# Antibody Fv variants against prophage pi2 protein 23

The antibody Fv covered a surface of prophage pi2 protein 23 formed mainly by two loops bearing charged, aromatic and serine side chains, with neighbouring strand and helix residues. All structures and binding outcomes described here were computed, not measured.

Target sequence: MMSDKRQGWLAELKAGDLVIIEYPRSSSTVKKVDKITPTGRINIESYVFNQNGLAMGWDYSAPRLAQYSTEAHQKIKDYRKRNVLALELRNKNFKSLPLEKLVKIKEIIEGSGDE

Starting Fv: VH: EVQLVESGGGLVQPGGSLRLSCAASGFTFSKYFMNWVRQAPGKGLEWVGEIKLLLDGMTTHYAESVKGRFTISRDDSKNSLYLQMNSLKTEDTAVYYCARLDGGPPPPKSGGGGHQPWGQGTTVTVSS VL: DIVMTQTPLSLSVTPGQPASISCKSSQSLLSRFGITWLNWVLQKPGQSPQRLIYNASNRASGVPDRFSGSGSGTDFTLKISRVEAEDVGVYYCMQLLANVTFGQGTKLEIK

Backbone model:
């Protein structure tokens, strides 16, 4: 009747394992599994994911689980670091910088491109 | 109770500028994408743009009709959304709504989830 | 931009009778997450819009079961099995796959 029917990598998950939570239009997060119920539901903080790795109890686009890897984790960290840095640069008051610094910044942005 | 209250509308001449504000309450504002939607007199709904979350770099997207002229920003510490409108045209005349639309991160846990809240709107009239 | 085309633009219905509204998108609204990014909203007279259907076929919380959504890919339909007086207003389909766009709206009136 109600049994754990998880498939593939989801069937191997245990409490304490890392997973990726993917959001349809936002940055992914890495979280630790808190508990797996006898029916195969996966509890992570305030979320409950069903046996297919979809968040339950929401009226619209649910996040889903993806398999953890150190490569995927590093990509998430790099993406966030890039986003924070880009925001900081966007908010910088460039008018207050010396001309020589502005020239160098412009050269870096326009000249290299490959790094 | 979830509330979105727009302000800052008024009469402005073509080529002018205006800044709209939206005060949010009753939900964790910093966890949701926010949107501006407008409705010209007697016309249908038109999306103006969105702003995402801090973890997304507060990325914005705009309808082609306003790109380059309108700027969306947010201040999560004040639970506020803003729309800076420059180089206004008569076709920008509309009621402007602040809205929380689907497609962002999951809703709050409380029983207030599931609804797509919209403010009551603020009127912008662009006329010479 | 993804163009959303609604038909009809206006609909007059006798109470208790069914109503059907079509919405077509200029490209598929199915995402790699298996989400179909199509919503239906209703704007009642003098009110802000409210969500009826999300993910093409799921009723939003508190929406009566006489409302149903169907379709996939590019062709979508909103049905009201028995129209009531409170259903009067303008119905919009909207897509959220890319930059949000709305259909033109369908005004529903009671005969």
């Amino acid at each position: 009747m109600m049994s754990d029917k998880r498939q593939g990598w989801l069937a191997e998950l245990k409490a304490g394992d890392l997973v990726i939570i993917e959001y349809p239009r936002s940055s992914s997060t890495v979280k630790k599994v808190d508990k797996i119920t006898p029916t195969g539901r996966i509890n992570i903080e305030s979320y409950v994911f069903n046996q297919n790795g979809l968040a339950m109890g929401w009226d619209y686009s649910a996040p889903r689980l993806a398999q953890y890897s150190t490569e995927a984790h590093q990509k998430i960290k790099d993406y966030r670091k890039r986003n924070v840095l880009a925001l900081e640069l966007r908010n910088k008051n460039f008018k207050s910088l010396p001309l020589e610094k502005l020239v160098k910044i412009k050269e870096i942005i326009e000249g290299s491109g490959d790094e | 109770e979830v509330q979105l209250v727009e302000s800052g509308g008024g009469l402005v001449q073509p080529g002018g500028s205006l800044r709209l504000s939206c005060a949010a309450s009753g939900f964790t504002f910093s966890k949701y994408f926010m949107n501006w939607v407008r409705q010209a007199p007697g016309k249908g709904l038109e999306w103006v743009g969105e702003i995402k979350l801090l973890l997304d770099g507060m990325t914005t997207h705009y309808a082609e009709s306003v790109k380059g002229r309108f700027t969306i920003s947010r201040d999560d510490s004040k639970n506020s959304l803003y729309l800076q409108m420059n180089s206004l045209k008569t076709e920008d005349t509309a009621v402007y709504y602040c809205a929380r639309l689907d497609g962002g991160p999951p809703p709050p846990k409380s029983g207030g989830g599931g609804h797509q809240p919209w403010g009551q709107g603020t009127t912008v009239t662009v006329s010479s | 931009d993804i163009v959303m085309t609604q038909t009809p633009l206006s609909l007059s219905v006798t109470p208790g009778q069914p109503a059907s509204i079509s919405c077509k998108s200029s490209q598929s609204l199915l995402s790699r997450f298996g989400i179909t990014w199509l919503n239906w909203v209703l704007q009642k007279p003098g009110q802000s819009p409210q969500r009826l259907i999300y993910n093409a076929s799921n009723r939003a919380s508190g929406v009566p079961d006489r409302f149903s959504g169907s379709g996939s890919g590019t062709d979508f339909t909103l049905k009201i099995s028995r129209v009531e007086a409170e259903d009067v207003g303008v119905y919009y389909c909207m897509q959220l796959l890319a930059n949000v766009t709305f259909g033109q709206g369908t005004k529903l009136e009671i005969k």

Residues are numbered sequentially along each chain, without an antibody numbering scheme. Each candidate was compared with the reference, the best design up to that point.

## 1. Light-chain Phe33Asn

The Phe33Asn variant was predicted to associate with the target about as readily as the reference and was not kept. In CDR-L1, phenylalanine had packed against target Glu22, Tyr23, Pro24 and Arg64, with a backbone hydrogen bond to Arg64. Asparagine made only glancing contacts, suggesting that the ring's packing was dispensable.

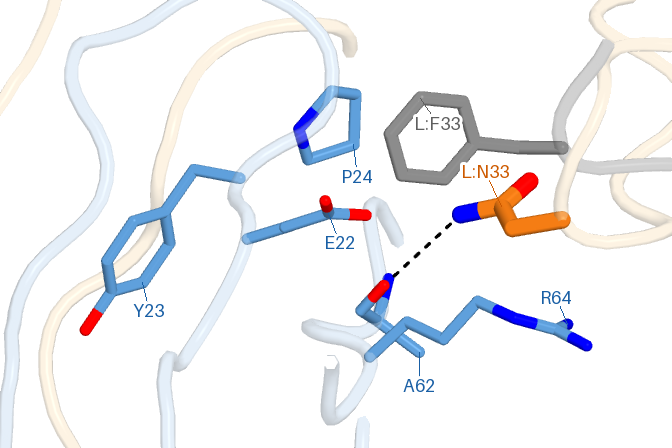
Light-chain Phe33Asn near target Glu22, Tyr23, Pro24 and Arg64, with the old side chain gray, the new one orange and target residues blue. These views use one predicted model apiece and draw its polar contacts as dashes; the description keeps to bonds found in a majority of the models.

## 2. Light-chain Ser61Asn

Against the target, the Ser61Asn variant performed on par with the reference in the predictions. Neither polar side chain made steady target contact from this CDR-L2 position, and serine stayed.

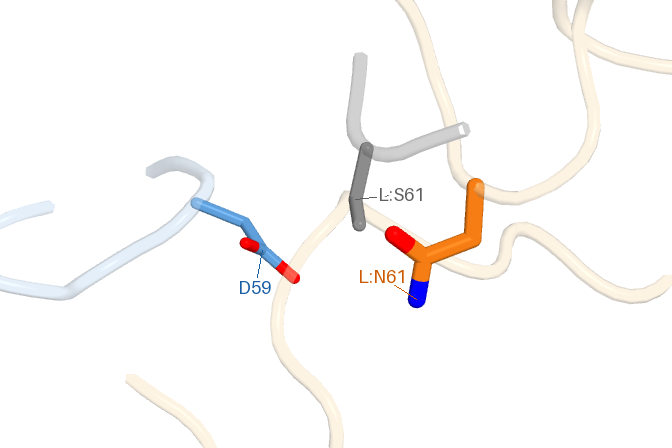
Light-chain Ser61Asn with target Asp59.

## 3. Heavy-chain Pro105Thr

The Pro105Thr replacement enhanced predicted binding, and this candidate became the reference. Proline in CDR-H3 had only grazed target Tyr23 and Ser26, whereas threonine packed against Tyr23. Heavy-chain Pro106 gained a backbone hydrogen bond to target Tyr47, and heavy-chain Pro108 settled against target Ser46 and Tyr47, although heavy-chain Lys52 lost its bond to the target Arg25 backbone. Removing proline's ring constraint may have let the loop fit this surface more closely.

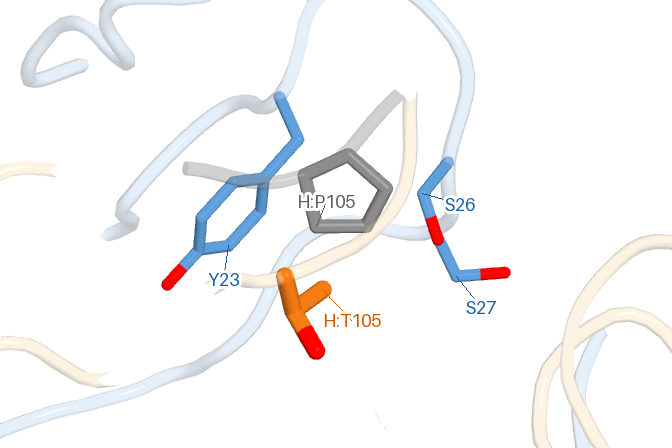
Heavy-chain Pro105Thr with target Tyr23, Ser26 and Ser27.

## 4. Light-chain Asn39His

The Asn39His variant was expected to bind about as readily as the reference and was set aside. This CDR-L1 position had no stable target contact with either the amide or the imidazole.

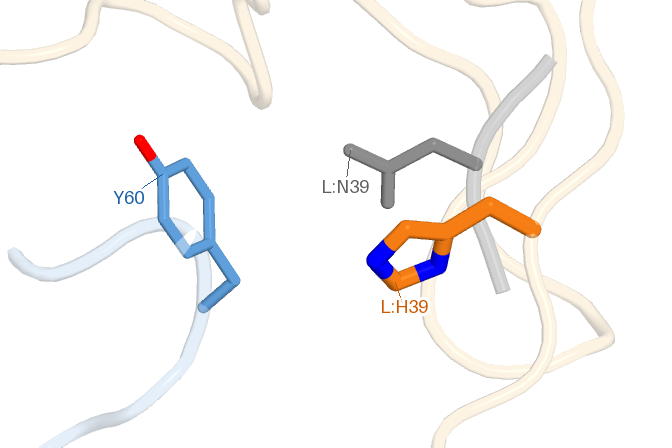
Light-chain Asn39His with target Tyr60.

## 5. Heavy-chain Met58Asp + light-chain Asn55Ile

In the predictions, the Met58Asp + Asn55Ile variant performed worse than the reference and was dropped. Aspartate in CDR-H2 lay against target Leu87, as methionine had, while isoleucine in CDR-L2 turned a marginal contact with target Tyr60 into packing. Heavy-chain Asp56 stopped packing against target Ser26. A carboxylate beside leucine may have been unfavorable, but neither replacement was tested alone.

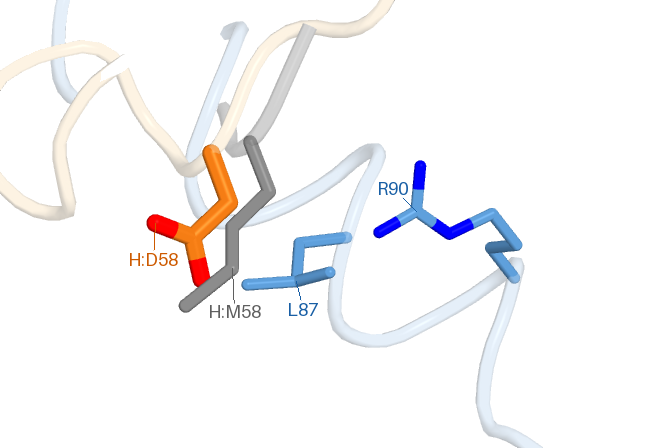
Heavy-chain Met58Asp with target Leu87 and Arg90.

## 6. Light-chain Arg32Asn + Asn55Glu

Changing the binder by Arg32Asn + Asn55Glu had no net effect on predicted binding, so neither was kept. Light-chain position 32 made no steady contact before or after. Where light-chain Asn55 had brushed target Tyr60, glutamate packed against target Ser61 and hydrogen-bonded to its side chain and backbone. The cost of desolvating a charge may have offset these bonds.

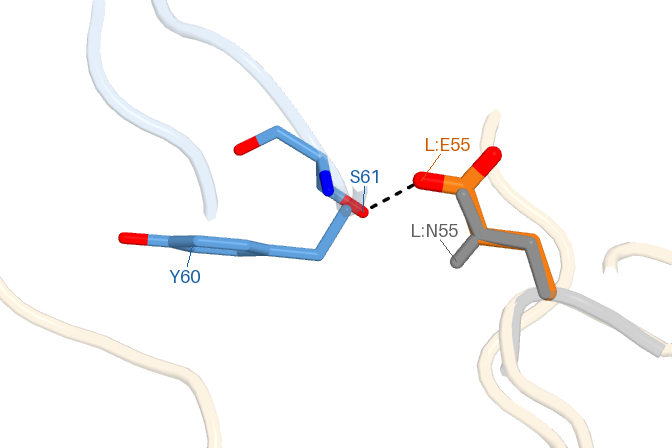
Light-chain Asn55Glu with target Tyr60 and Ser61, the old binder superimposed on the new pose.

## 7. Heavy-chain Gly57Arg

The Gly57Arg variant was predicted to associate far less readily than the reference and was rejected. The CDR-H2 glycine had lightly touched the target's helical residues Asn83, Leu87 and Arg90. The variant could not be placed reliably, so crowding and repulsion from target Arg90 remained only plausible causes.

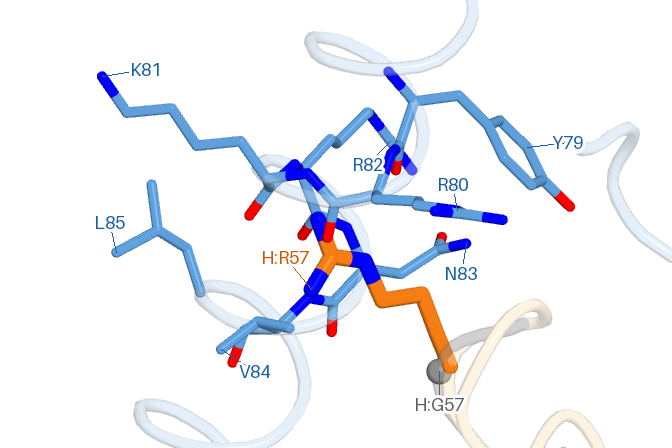
Heavy-chain Gly57Arg with target Tyr79 through Leu85, the variant superimposed on the earlier design's pose.

## 8. Heavy-chain Asp56Gln + light-chain Asn55Tyr

Against the target, the Asp56Gln + Asn55Tyr variant was computed to perform far worse than the reference and was discarded. Heavy-chain Asp56 had hydrogen-bonded to target Ser26 and Ser27, while light-chain Asn55 had only skimmed target Tyr60. No dependable binding arrangement emerged. Losing a short carboxylate suited to the paired serines may have mattered, although the bulky tyrosine could also have contributed.

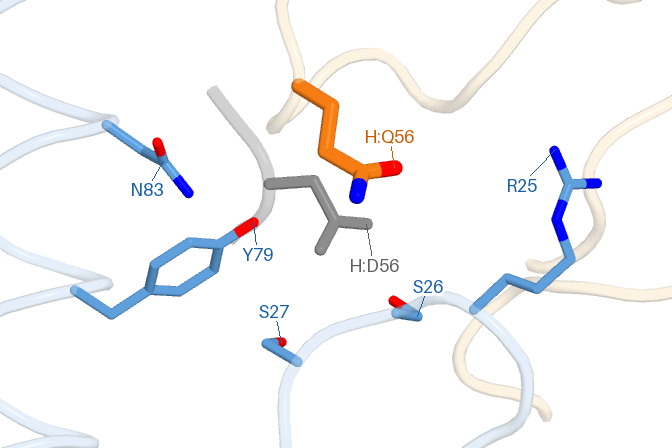
Heavy-chain Asp56Gln with target Arg25, Ser26, Ser27 and Asn83.

## 9. Heavy-chain Pro107Arg

The Pro107Arg replacement impaired predicted binding, and proline stayed. Proline had grazed target Tyr47, and arginine merely grazed target Trp58. However, heavy-chain Pro106 lost its backbone bond to target Tyr47, and heavy-chain Pro108 lost its packing against target Ser46 and Tyr47. The rigid proline probably helped to position its neighbours.

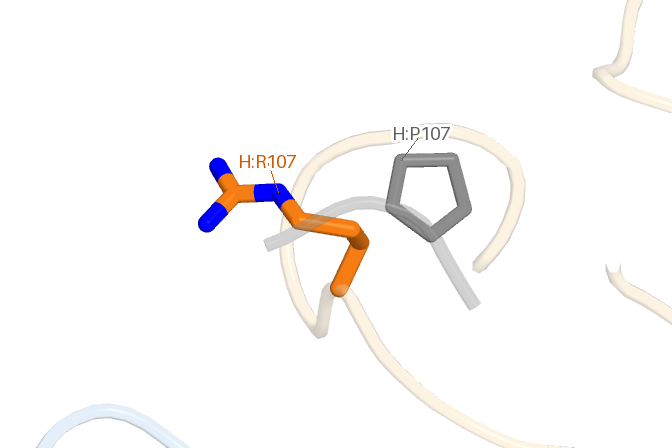
Heavy-chain Pro107Arg, the old binder superimposed on the new pose, with no target residue near enough to draw.

## 10. Heavy-chain Gln116Phe + light-chain Leu96Tyr

The Gln116Phe + Leu96Tyr variant was modelled as binding about as readily as the reference and was not adopted. Heavy-chain position 116 remained without steady contact. In CDR-L3, leucine had brushed target Arg25, and tyrosine added only faint contacts with target Tyr60 and Ser61. Heavy-chain Asp56 lost a hydrogen bond to target Ser27, and light-chain Ile35 lost its packing against target Ser61.

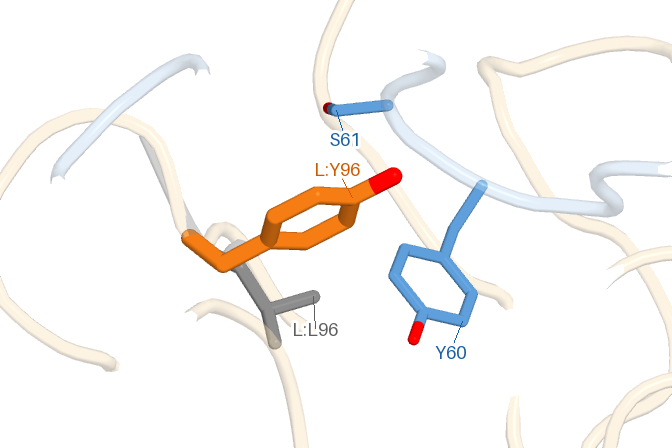
Light-chain Leu96Tyr with target Tyr60 and Ser61.

## 11. Heavy-chain Gln116Asn

The Gln116Asn variant's predicted performance was on par with the reference, which stood. Like glutamine and phenylalanine, the shorter amide found no stable partner on the target.

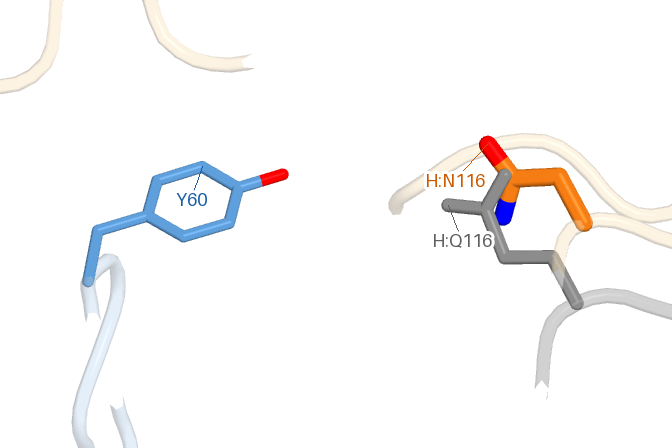
Heavy-chain Gln116Asn with target Tyr60.

## 12. Heavy-chain Tyr32Phe

The Tyr32Phe replacement left predicted binding essentially unchanged and was not retained. Neither CDR-H1 ring contacted the target steadily in this comparison, so the hydroxyl appeared unimportant here.

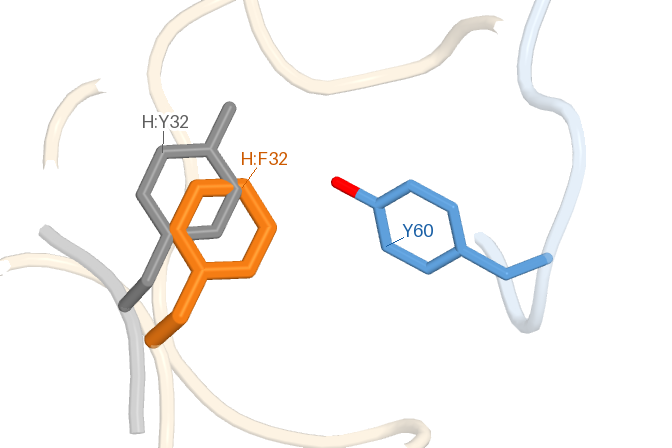
Heavy-chain Tyr32Phe with target Tyr60.

## 13. Heavy-chain Gly111Val

The Gly111Val variant was expected to associate about as readily as the reference, so glycine stayed. Glycine had made no steady contact, and valine only brushed target Asp59, a poor partner for a nonpolar side chain.

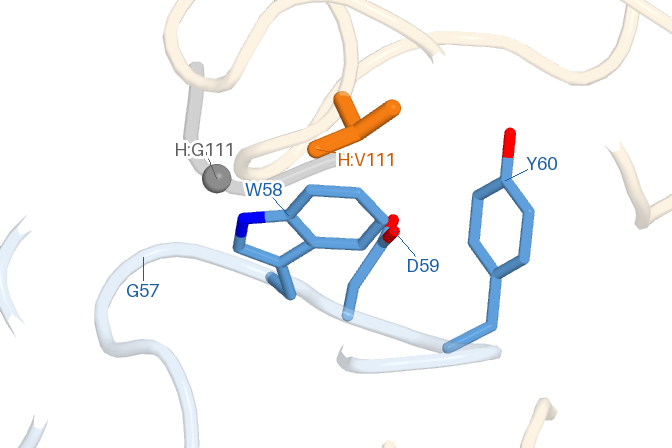
Heavy-chain Gly111Val with target Gly57 through Tyr60, the old binder superimposed on the new pose.

## 14. Heavy-chain Lys109Leu

Against the target, the Lys109Leu variant was computed to match the reference and was not carried forward. Leucine lost lysine's marginal contact with target Ser46. Packing gained elsewhere against target Trp58 and Pro24 may have balanced that lost between light-chain Trp37 and target Ser61.

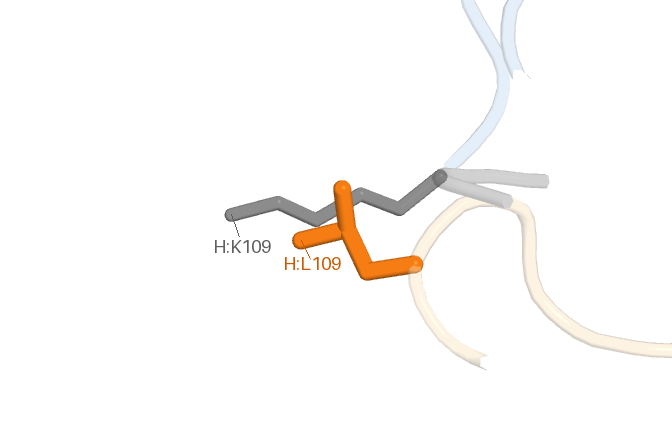
Heavy-chain Lys109Leu, the old binder superimposed on the new pose, with no target residue near enough to draw.

## 15. Heavy-chain Pro106Ala

Changing the binder by Pro106Ala enhanced predicted binding and gave a new reference. This position's backbone hydrogen bond moved from target Tyr47 to Tyr60. Heavy-chain Thr105 now made a backbone bond to target Tyr47, and heavy-chain Pro107 packed against that tyrosine. Heavy-chain Pro108 lost its packing against target Ser46 and Tyr47, while heavy-chain Lys52 regained its bond to the target Arg25 backbone. Alanine's freer backbone, which also carries an amide hydrogen, may have allowed this rearrangement.

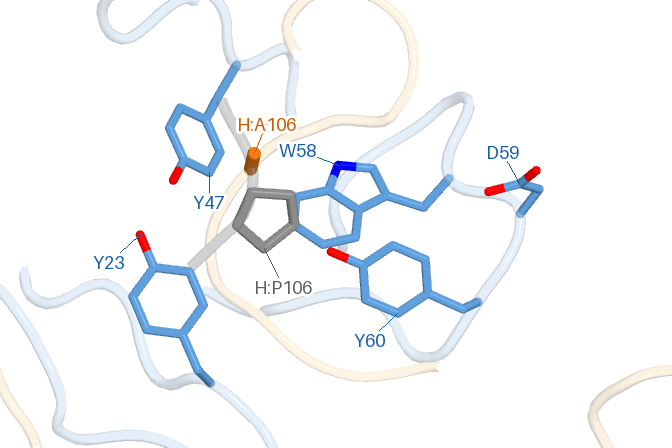
Heavy-chain Pro106Ala with target Tyr23, Tyr47, Trp58 and Tyr60.

## 16. Heavy-chain Ser110Glu + light-chain Arg32Lys

The Ser110Glu + Arg32Lys variant was predicted to associate more readily than the reference and replaced it. Glutamate hydrogen-bonded to target Ser46, where the shorter serine had made no steady contact. In the outgoing reference, light-chain Arg32 had formed a salt bridge with target Glu22 but lay near the like-charged target Arg64; lysine engaged neither. Heavy-chain Pro107 lost packing against target Trp58. The new bond, relief of repulsion or both could explain the gain.

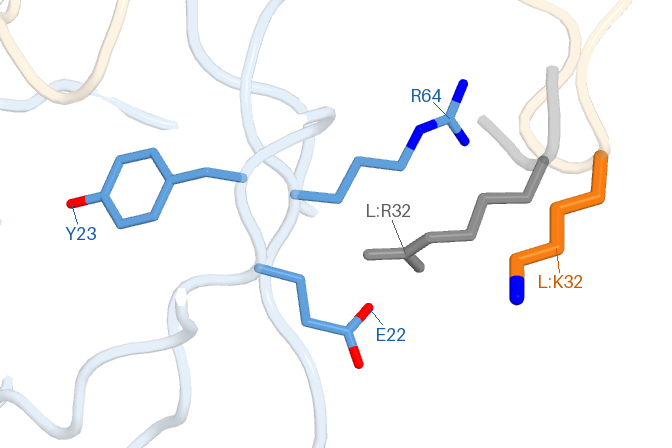
Light-chain Arg32Lys with target Glu22, Tyr23 and Arg64.

## 17. Heavy-chain Thr105Leu + Pro107Tyr

In the predictions, the Thr105Leu + Pro107Tyr variant performed far worse than the reference and was rejected. Leucine preserved threonine's contacts with target Tyr23 and Tyr47. Proline had packed against target Ser46 and Tyr47; tyrosine packed against target Tyr47 and Trp58 and bonded to the target Met56 backbone.

Elsewhere, heavy-chain Lys52 and Leu55 lost hydrogen bonds to target Arg25 and Ser27, respectively, and light-chain Trp37 replaced heavy-chain Tyr32 against target Tyr60. Candidate 9 suggested that losing the proline contributed, but the leucine's share was unresolved.

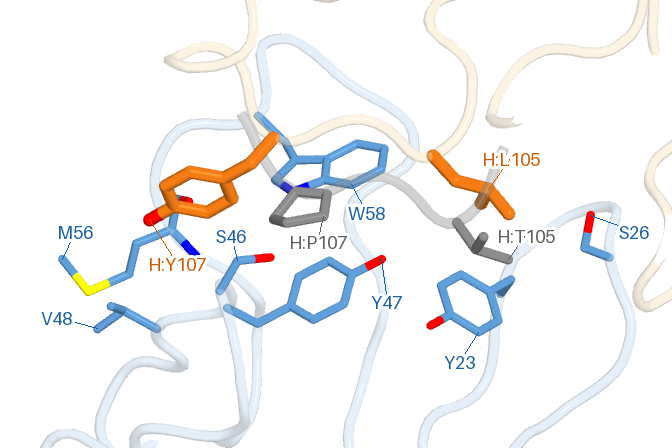
Heavy-chain Thr105Leu + Pro107Tyr with target Tyr23, Ser46, Tyr47, Met56 and Trp58.

## Final design and target preferences

Candidate 16 was the best overall, carrying heavy-chain Pro105Thr + Pro106Ala + Ser110Glu and light-chain Arg32Lys. Its predicted binding was far better than that of the starting Fv, and its interface was modelled with moderate confidence.

Final Fv: VH: EVQLVESGGGLVQPGGSLRLSCAASGFTFSKYFMNWVRQAPGKGLEWVGEIKLLLDGMTTHYAESVKGRFTISRDDSKNSLYLQMNSLKTEDTAVYYCARLDGGTAPPKEGGGGHQPWGQGTTVTVSS VL: DIVMTQTPLSLSVTPGQPASISCKSSQSLLSKFGITWLNWVLQKPGQSPQRLIYNASNRASGVPDRFSGSGSGTDFTLKISRVEAEDVGVYYCMQLLANVTFGQGTKLEIK

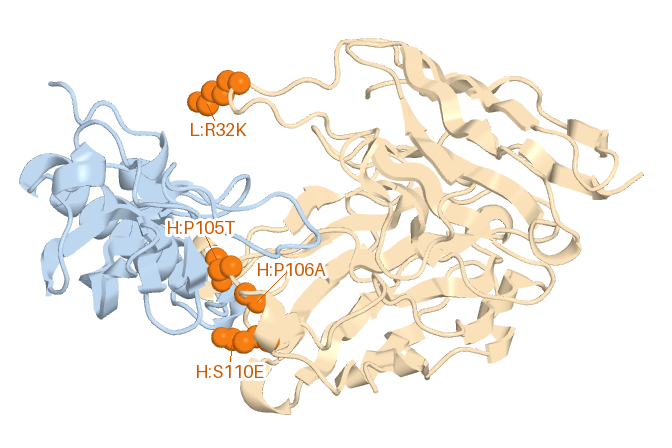
The whole final complex, with the target pale blue, the binder pale orange and side chains that differ from the start as orange spheres.

The predictions favored a binder that surrounded target Pro24 through Ser27 with acidic and aromatic side chains. Heavy-chain Glu50 and Asp102 formed salt bridges with target Arg25, heavy-chain Asp56 bonded to the two serines, and heavy-chain Phe33 and light-chain Trp37 supplied packing. On the other loop, light-chain Arg51 paired with target Asp59, while nonpolar heavy-chain Leu55 and Met58 met the helix. Most of these positions were never varied, so their roles were inferred from contacts.

In heavy-chain CDR-H3, the predictions favored threonine at 105, alanine at 106 and proline at 107, facing the target's tyrosines. Glutamate at 110 was favored in combination with light-chain Lys32. They disfavored arginine at heavy-chain 57, loss of heavy-chain Pro107, and the paired replacements that removed heavy-chain Asp56 or Met58. Extra contacts alone did not reliably improve predicted binding.